Reading a series of nanobody mutants against a DNA repair methyltransferase

A tyrosine on a helix, with alanines, leucines and a phenylalanine nearby and a glutamate toward either end, marked the site in this series. The target was methylated-DNA--protein-cysteine methyltransferase from Actinomycetes, and the binder was a nanobody. Nothing was measured at the bench: all structures and effects on binding were predicted by computer.

Target sequence: MHGDDGDGPPSTVDPSRPRDVSPTRPGRRHAAVPTRLGDLVVVADGEAIAGLYFPHHWTDPDPARWGEVVDPADPVIARAAAEVTAYLEGELTAFTVPVTLDGTAFQQRVWAILLDIPYAETTTYGTIARTFGNPGLAQEVGQAVGANPVSMIVPCHRVVGSDGRLTGYAGGLERKAYLLALEEFVAGCSLVDPR

Starting nanobody: EVQLVESGGGLVQPGGSLRLSCAASGFTFSGSIMGWFRQAPGQEREFVAAIISKSGSTMYSDSAEGRFTISRDNAKNTVYLQMNSLKPEDTGVYFCARWDIFAREFFPDVWGQGTQVTVSS

Modelled complex:
Amino acid sequence: MHGDDGDGPPSTVDPSRPRDVSPTRPGRRHAAVPTRLGDLVVVADGEAIAGLYFPHHWTDPDPARWGEVVDPADPVIARAAAEVTAYLEGELTAFTVPVTLDGTAFQQRVWAILLDIPYAETTTYGTIARTFGNPGLAQEVGQAVGANPVSMIVPCHRVVGSDGRLTGYAGGLERKAYLLALEEFVAGCSLVDPR
Amino acid sequence: EVQLVESGGGLVQPGGSLRLSCAASGFTFSGSIMGWFRQAPGQEREFVAAIISKSGSTMYSDSAEGRFTISRDNAKNTVYLQMNSLKPEDTGVYFCARWDIFAREFFPDVWGQGTQVTVSS
Repeated sequence: MHGDDGDGPPSTVDPSRPRDVSPTRPGRRHAAVPTRLGDLVVVADGEAIAGLYFPHHWTDPDPARWGEVVDPADPVIARAAAEVTAYLEGELTAFTVPVTLDGTAFQQRVWAILLDIPYAETTTYGTIARTFGNPGLAQEVGQAVGANPVSMIVPCHRVVGSDGRLTGYAGGLERKAYLLALEEFVAGCSLVDPR
Repeated sequence: EVQLVESGGGLVQPGGSLRLSCAASGFTFSGSIMGWFRQAPGQEREFVAAIISKSGSTMYSDSAEGRFTISRDNAKNTVYLQMNSLKPEDTGVYFCARWDIFAREFFPDVWGQGTQVTVSS
């Protein structure tokens, strides 16, 4: 399965422009980053993060798309790893590392909405579907939310069912509950409890 | 010393109700994930329900959905499981559990001793 823009063959350069783009030159690289949620795969592409996956990630991401294994000291990967570690320790509430999200036009619109969900807040699949003018799209929204390639940084864990129930998460419902509980705890401390 | 003590189990007819309680001691209750698991004889322990904060985000297994309600009283350090419309397949030992959100392992790190629920036909 390839993440192309819907063109049947892989994207290729104009043959009248030799040496502009090389499809054999890797633009991606990856490293494993140990965390309390397991060893994460962190994928960088240029100056941005293109993937962040849990062990046994639901979407079964294809390692052939991750590029070469590199030292975790890679500057982009190391920055993302530091921010993820701080986030999981309750020390960071807003990620600053850039992301690059490869997906369909619909997926990209959903993921942009996810990026705007504030720390420690949630929304629902139906609420997101209403921003498309069609509340009947909640299932399609759920599929796009689940296809999020950059876990935690694009906060798909902040999307819940309309009754407050947790539903699917690519890292498992237990990790989803953990992330939500962490954020609620930190937000309670950071707002200086009014007593 | 951290302890969880379950109570409220018993024998009940199908369609009946029970309310389980889990009294917690030795830790600050707020900010934790609390939940319930159950184990039938010869089966693995299975998730039933969890509650994330005192304001009440919740998670239920498919078998619990619509029949069970988890709640917490942070002032009493107690978690409850209201079980309605009980079925024979709900029979088992029910365990209260806590997740520490700052531990390196994502498992419940504290378990109660369990309370027996028996739904007899």

Numbering ran sequentially along each chain, with no antibody scheme. At the start, the binder's Ile33 in CDR1 and Ile52 in CDR2 covered target Ala177 and Ala181. From CDR3, Ile101 and Phe106 lay against that tyrosine, target Tyr178, while Phe102 reached target Leu182 and Phe185. Beside the helix, binder Thr58 paired its backbone with target Leu166, and binder Glu65 formed a salt bridge with target Arg165. Each mutant was built on and compared with the best design up to that point, the incumbent.

The first mutation was S57Y, at a CDR2 serine with no lasting contact with the target. It ranked far better and became the incumbent. Tyr57 hydrogen bonded to target Thr122 and nestled against that residue, Val160, Gly164 and Leu166. The ring probably filled a space among the target's loops that serine was too short to occupy, burying nonpolar surface while giving its hydroxyl a partner.

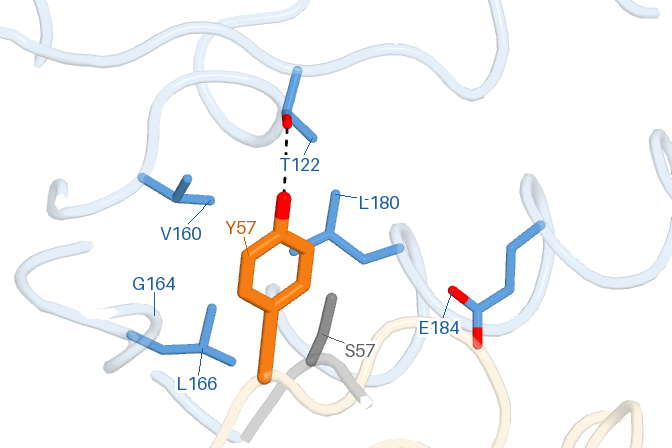
S57Y is shown with the old side chain in gray, the new one in orange, and target residues including Thr122, Val160, Gly164 and Leu166 in blue. These views use one predicted model apiece and draw its polar contacts as dashes; a bond that most other predictions lack is treated as absent in the text.

K54R changed a CDR2 lysine that leaned on target Glu184 and hydrogen bonded to it through the backbone. The swap was predicted to be tolerated, with no real gain, and was not kept. Arg54 still touched Glu184 but lacked the hydrogen bond, and binder Glu65 lost its packing against target Arg165. One long, positive side chain apparently served about as well as the other.

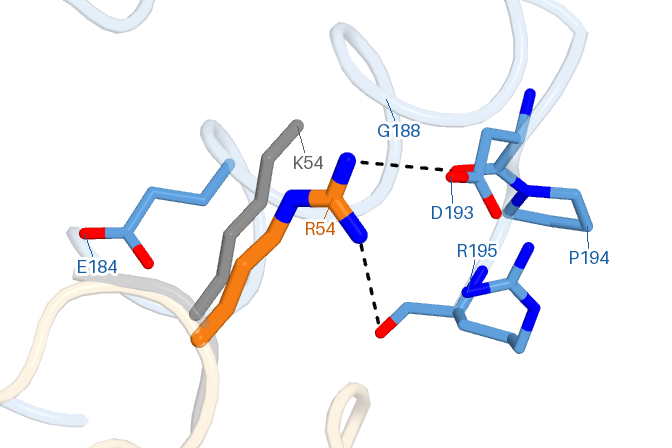
K54R is shown near target Glu184 and Gly188.

In CDR3, F102W replaced the phenylalanine resting on target Leu182 and Phe185. This was a predicted gain, and it was carried forward. Trp102 kept both contacts, reached target Glu89 and made a backbone hydrogen bond to target Arg36, although binder Glu65 no longer packed against target Arg165. The larger ring likely helped by covering more of the surface beside the helix.

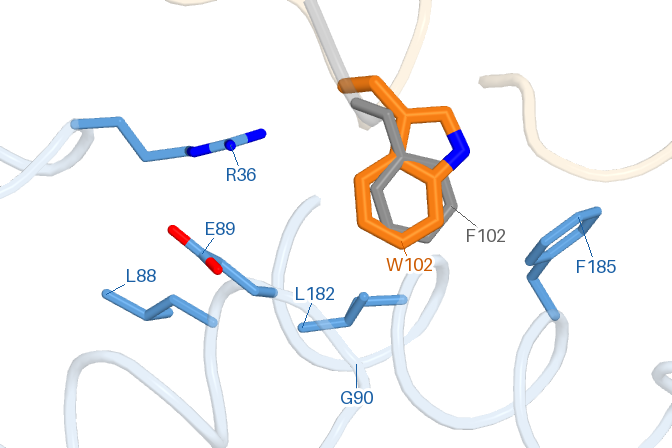
F102W is shown with target Arg36, Glu89, Leu182 and Phe185.

Y57N exchanged the tyrosine lying against target Thr122, Val160, Gly164 and Leu166 for asparagine. The mutant ranked worse and was dropped. Asn57 touched Leu166 and hydrogen bonded to the Gly164 backbone, but reached neither Thr122 nor Val160. The new polar contact seemingly made up for only part of what the ring had supplied.

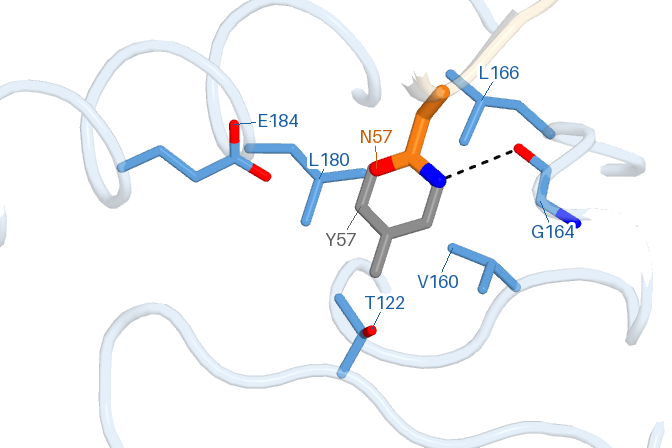
Y57N is shown among target Thr122, Val160, Gly164 and Leu166.

F27D put an aspartate in place of a CDR1 phenylalanine that had no consistent target partner. It was predicted to be harmless but no improvement, so the incumbent stood. Asp27 found no partner either, which may be why such a different side chain mattered so little. The backbone hydrogen bond from binder Trp102 to target Arg36 disappeared at no evident cost.

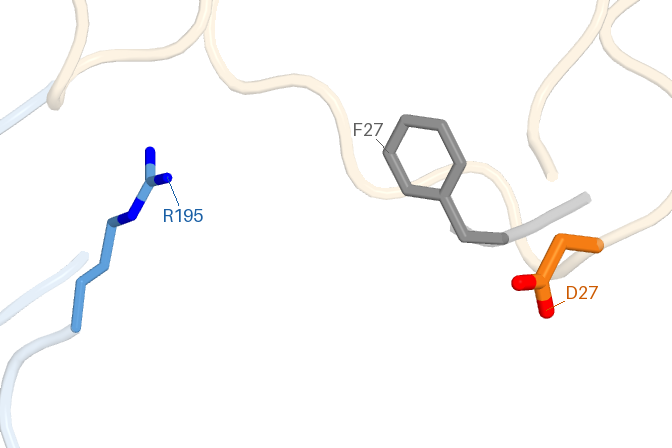
F27D is shown with target Arg195.

Y57R placed an arginine where the tyrosine bonded to target Thr122 and covered the neighboring loop. The result was a large predicted loss, and Tyr57 stayed. Arg57 touched Thr122, hydrogen bonded to the target's Gly164 backbone and formed a salt bridge with its Glu184. Elsewhere, binder Ile33 gained contact with target Tyr178, and binder Ala103 a backbone hydrogen bond to target Arg36. However, backbone hydrogen bonds were lost between binder Ser55 and target Glu184 and between binder Thr58 and target Gly164. Giving up the ring's packing and disturbing CDR2 plausibly outweighed the attractive-looking salt bridge.

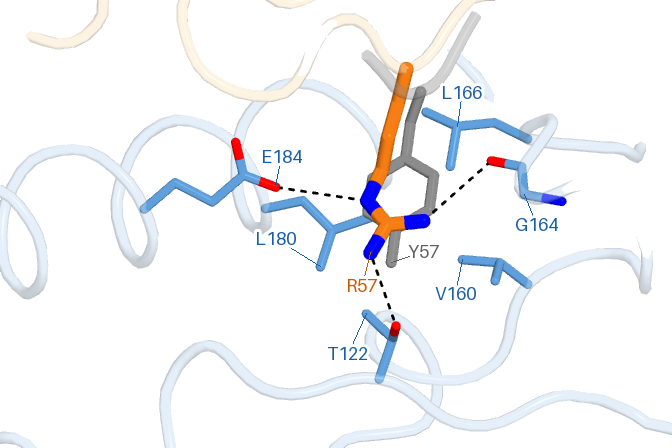
Y57R is shown with target Thr122, Gly164, Leu166 and Glu184.

F107G removed a CDR3 side chain that made no persistent contact with the target. It was predicted to be advantageous and joined the incumbent. Gly107 itself only grazed target Glu174, but binder Trp99 now lay against that glutamate and hydrogen bonded to it. The benefit was probably indirect, with less bulk or a more flexible backbone letting another part of the loop settle onto the target.

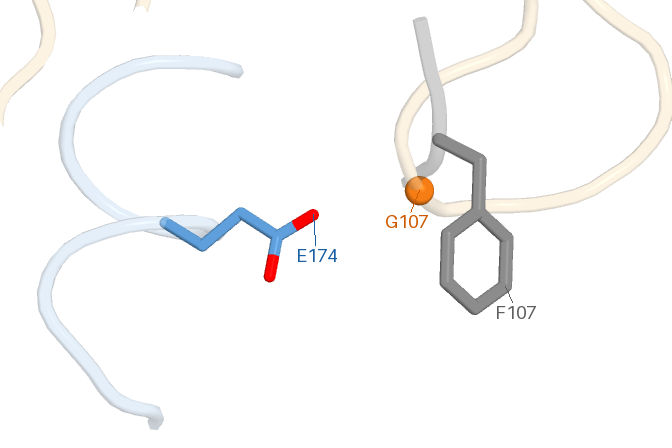
F107G is shown beside target Glu174.

K54R came up again in this new background, where the lysine simply rested against target Glu184. It ranked about level with the incumbent and was left out. Arg54 made the same contact, again suggesting that this spot did not distinguish between the two basic residues.

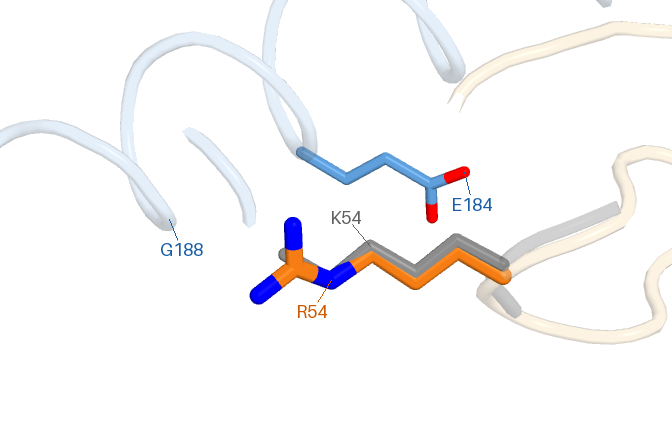
K54R is shown with target Glu184 and Gly188.

P108L altered a CDR3 proline in glancing contact with target Glu174. It was predicted to be highly damaging and was rejected. Leu108 had no stable contact with the target, and binder Trp99 lost its hydrogen bond to Glu174. Because proline restricts the backbone, it may have held the loop in a shape that positioned Trp99, a role its own faint contact would not reveal.

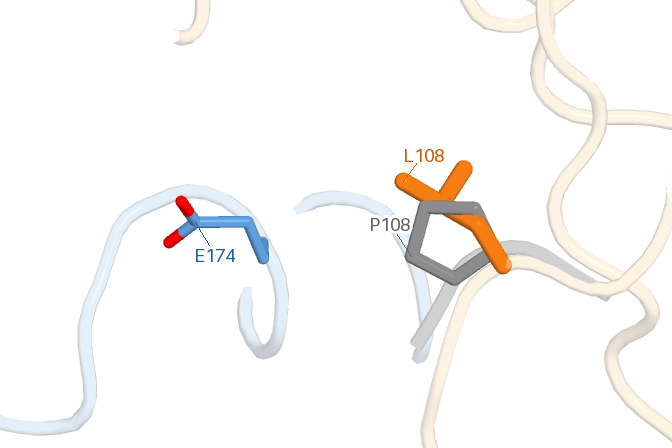
P108L is shown near target Glu174.

I52Q substituted glutamine for the CDR2 isoleucine sitting on target Ala177, Leu180 and Ala181. This mutant ranked far worse, leaving the incumbent in place. Gln52 touched the same residues, so the contacts alone did not explain the drop. A likely cause was burial of a polar amide against nonpolar side chains, which could not replace its hydrogen bonds to water.

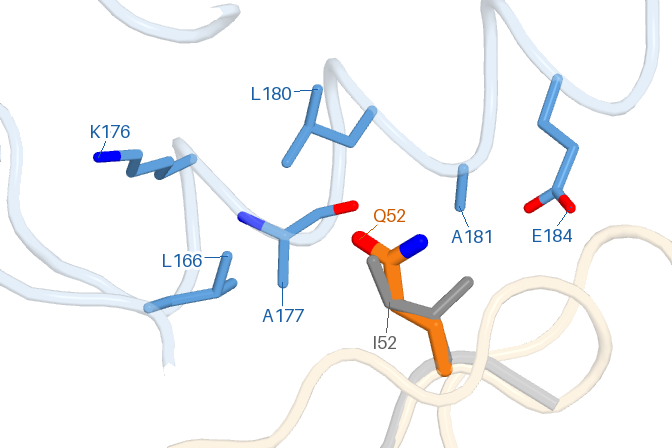
I52Q is shown against target Ala177, Leu180 and Ala181.

F106M changed the CDR3 phenylalanine lodged among target Leu37, Glu174, Arg175 and Tyr178. The prediction was essentially neutral, and Phe106 was retained. Met106 reached all the same partners, and binder Gly107 gained a backbone hydrogen bond to Glu174. A flexible hydrophobic chain of similar reach seemed able to stand in for the ring.

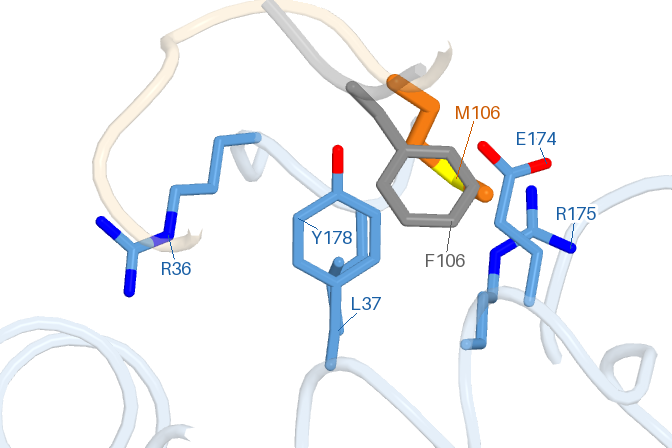
F106M is shown among target Leu37, Glu174, Arg175 and Tyr178.

S55F replaced a CDR2 serine that hydrogen bonded to target Glu184 through both backbone and side chain. It was predicted to be harmful and was not adopted. Phe55 lay against the glutamate with neither bond, and binder Lys54 lost its contact there too. A nonpolar ring was presumably a poor trade for a hydroxyl next to a carboxylate.

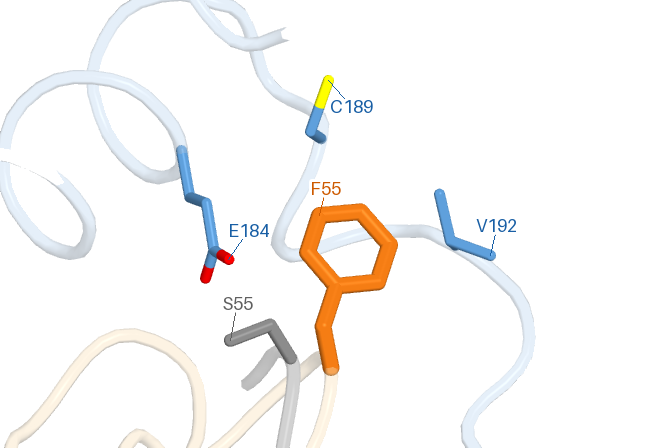
S55F is shown with target Glu184, Cys189 and Val192.

I33V shortened the CDR1 isoleucine that touched target Ala177 and Ala181. The ranking hardly moved, and the incumbent was unchanged. Val33 held on to Ala177 but no longer reached Ala181. That may have cost little because binder Ile52 and Ile101 also covered Ala181.

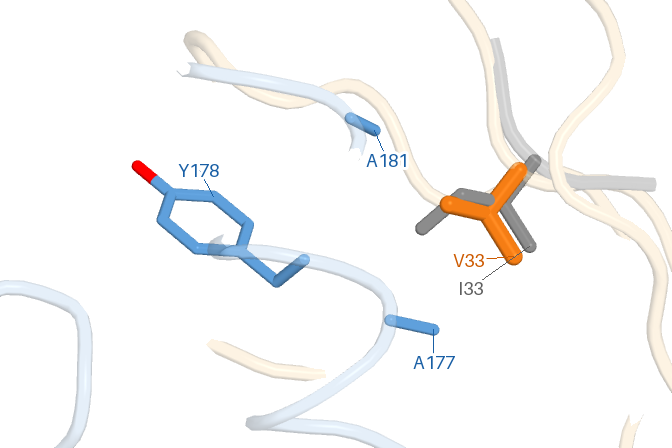
I33V is shown with target Ala177, Tyr178 and Ala181.

I101Y changed the CDR3 isoleucine that contacted target Tyr178, Ala181, Leu182 and Phe185 and made backbone hydrogen bonds to target Arg36 and Tyr178. A large predicted loss followed, so isoleucine stayed. Tyr101 kept all of those interactions, and only the contact between binder Lys54 and target Glu184 went missing, which hardly accounted for so large an effect. Possibly the bigger, more polar side chain fitted poorly in a space suited to isoleucine.

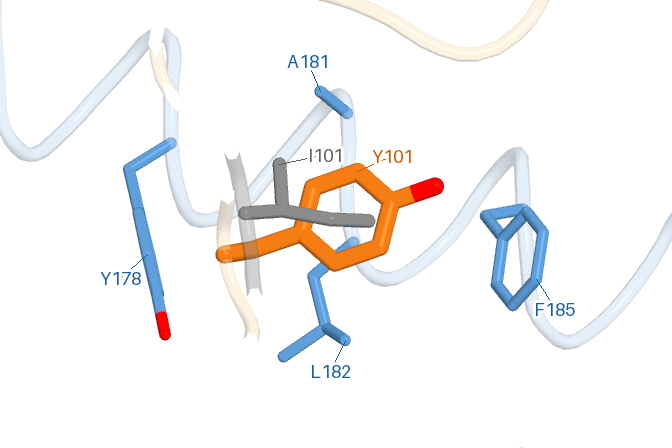
I101Y is shown against target Tyr178, Ala181, Leu182 and Phe185.

F106P put proline in place of the ring that met target Leu37, Glu174, Arg175 and Tyr178. It ranked worse and was set aside. Pro106 maintained none of those contacts. Together with the methionine result, this suggested that the position needed enough hydrophobic length to reach the target, though proline might also have bent the loop.

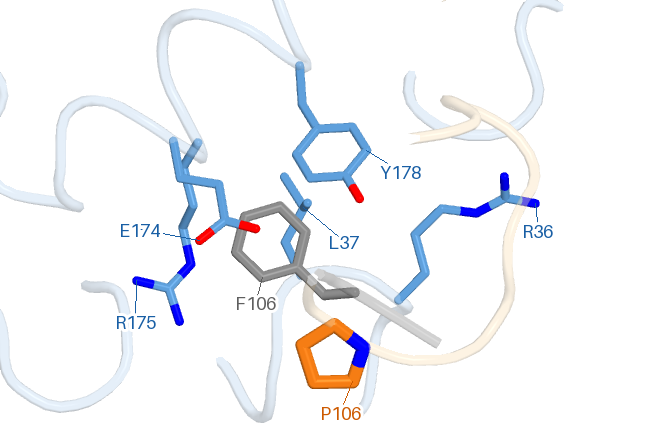
F106P is shown with target Leu37, Glu174, Arg175 and Tyr178.

Y57S restored the starting serine where tyrosine engaged target Thr122, Val160, Gly164 and Leu166. The reversion was predicted to be very harmful and was discarded. Ser57 merely brushed Gly164 and Leu166, and binder Lys54 came away from target Glu184. This mirrored the first mutant and implied that the CDR3 changes had not made the tyrosine's reach dispensable.

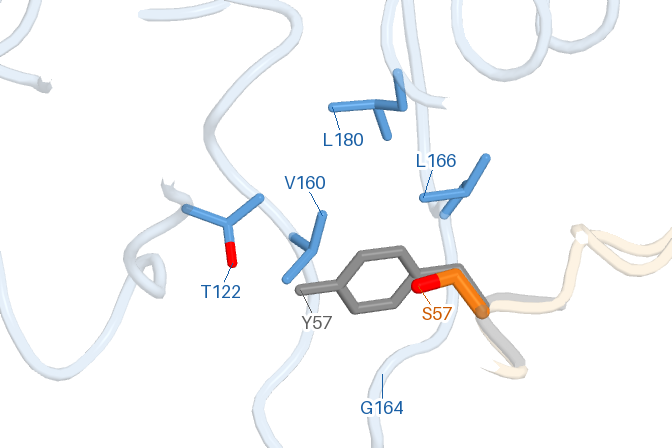
Y57S is shown among target Thr122, Val160, Gly164 and Leu166.

I52Y introduced an aromatic ring at the isoleucine facing target Ala177, Leu180 and Ala181. It ranked far worse than the incumbent, which was kept. The mutant could not be placed reliably on the target, so no new contacts could be read. Tyrosine may have been too bulky to lie so close to the helix, and both this and the glutamine result were consistent with a need for a compact, nonpolar residue.

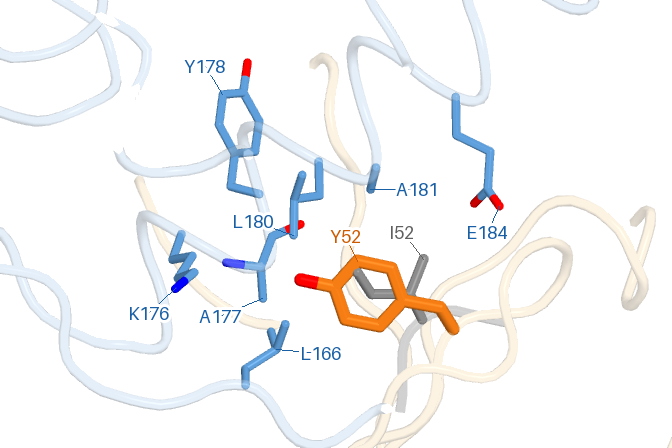
I52Y is shown with target Ala177, Leu180 and Ala181.

T58E changed the CDR2 threonine whose backbone hydrogen bonded to the backbones of target Gly164 and Leu166. It was predicted to be tolerated without benefit and was not carried forward. Glu58 made the same bonds, as might be expected for a pairing that did not directly involve the side chain.

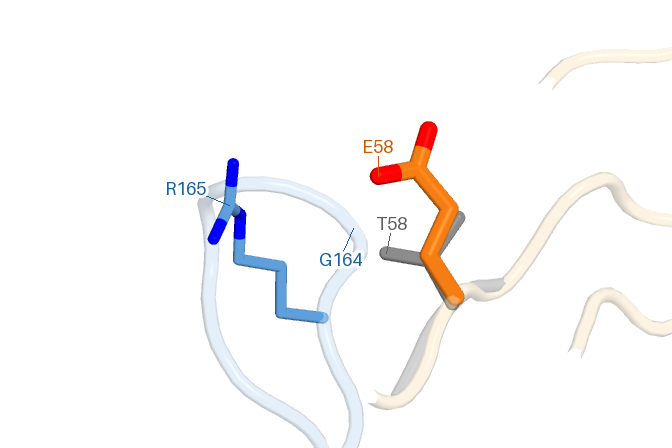
T58E is shown beside target Gly164 and Arg165.

The best design overall was S57Y+F102W+F107G. It ranked far better than the start, and its interface was predicted with confidence.

Final nanobody: EVQLVESGGGLVQPGGSLRLSCAASGFTFSGSIMGWFRQAPGQEREFVAAIISKSGYTMYSDSAEGRFTISRDNAKNTVYLQMNSLKPEDTGVYFCARWDIWAREFGPDVWGQGTQVTVSS

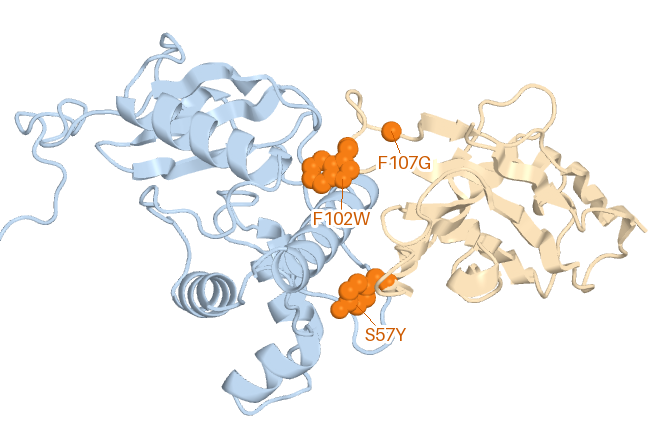
The whole final complex is shown with the target in pale blue, the binder in pale orange and the S57Y+F102W+F107G positions as orange spheres.

Taken together, the predictions favored a binder that covered the target helix from Ala177 to Phe185 with well-fitted hydrophobic side chains. That meant isoleucine at binder positions 52 and 101, isoleucine or valine at 33, tryptophan over phenylalanine at 102, and phenylalanine or methionine at 106. Beside the helix, they strongly favored tyrosine at binder position 57, reaching target Thr122 and the loop around Gly164.

Around that core, the favored design had binder Ser55 hydrogen bonding to target Glu184, the backbone of binder position 58 paired with the target loop, and binder Trp99 meeting target Glu174, apparently helped by Gly107 and Pro108 in CDR3. The substitutions tried at binder positions 27, 54 and 58 made little difference. The things to avoid, by these predictions, were a polar or bulky residue at 52, a large ring at 55 or 101, a short or charged replacement for Tyr57, proline at 106, and leucine in place of Pro108.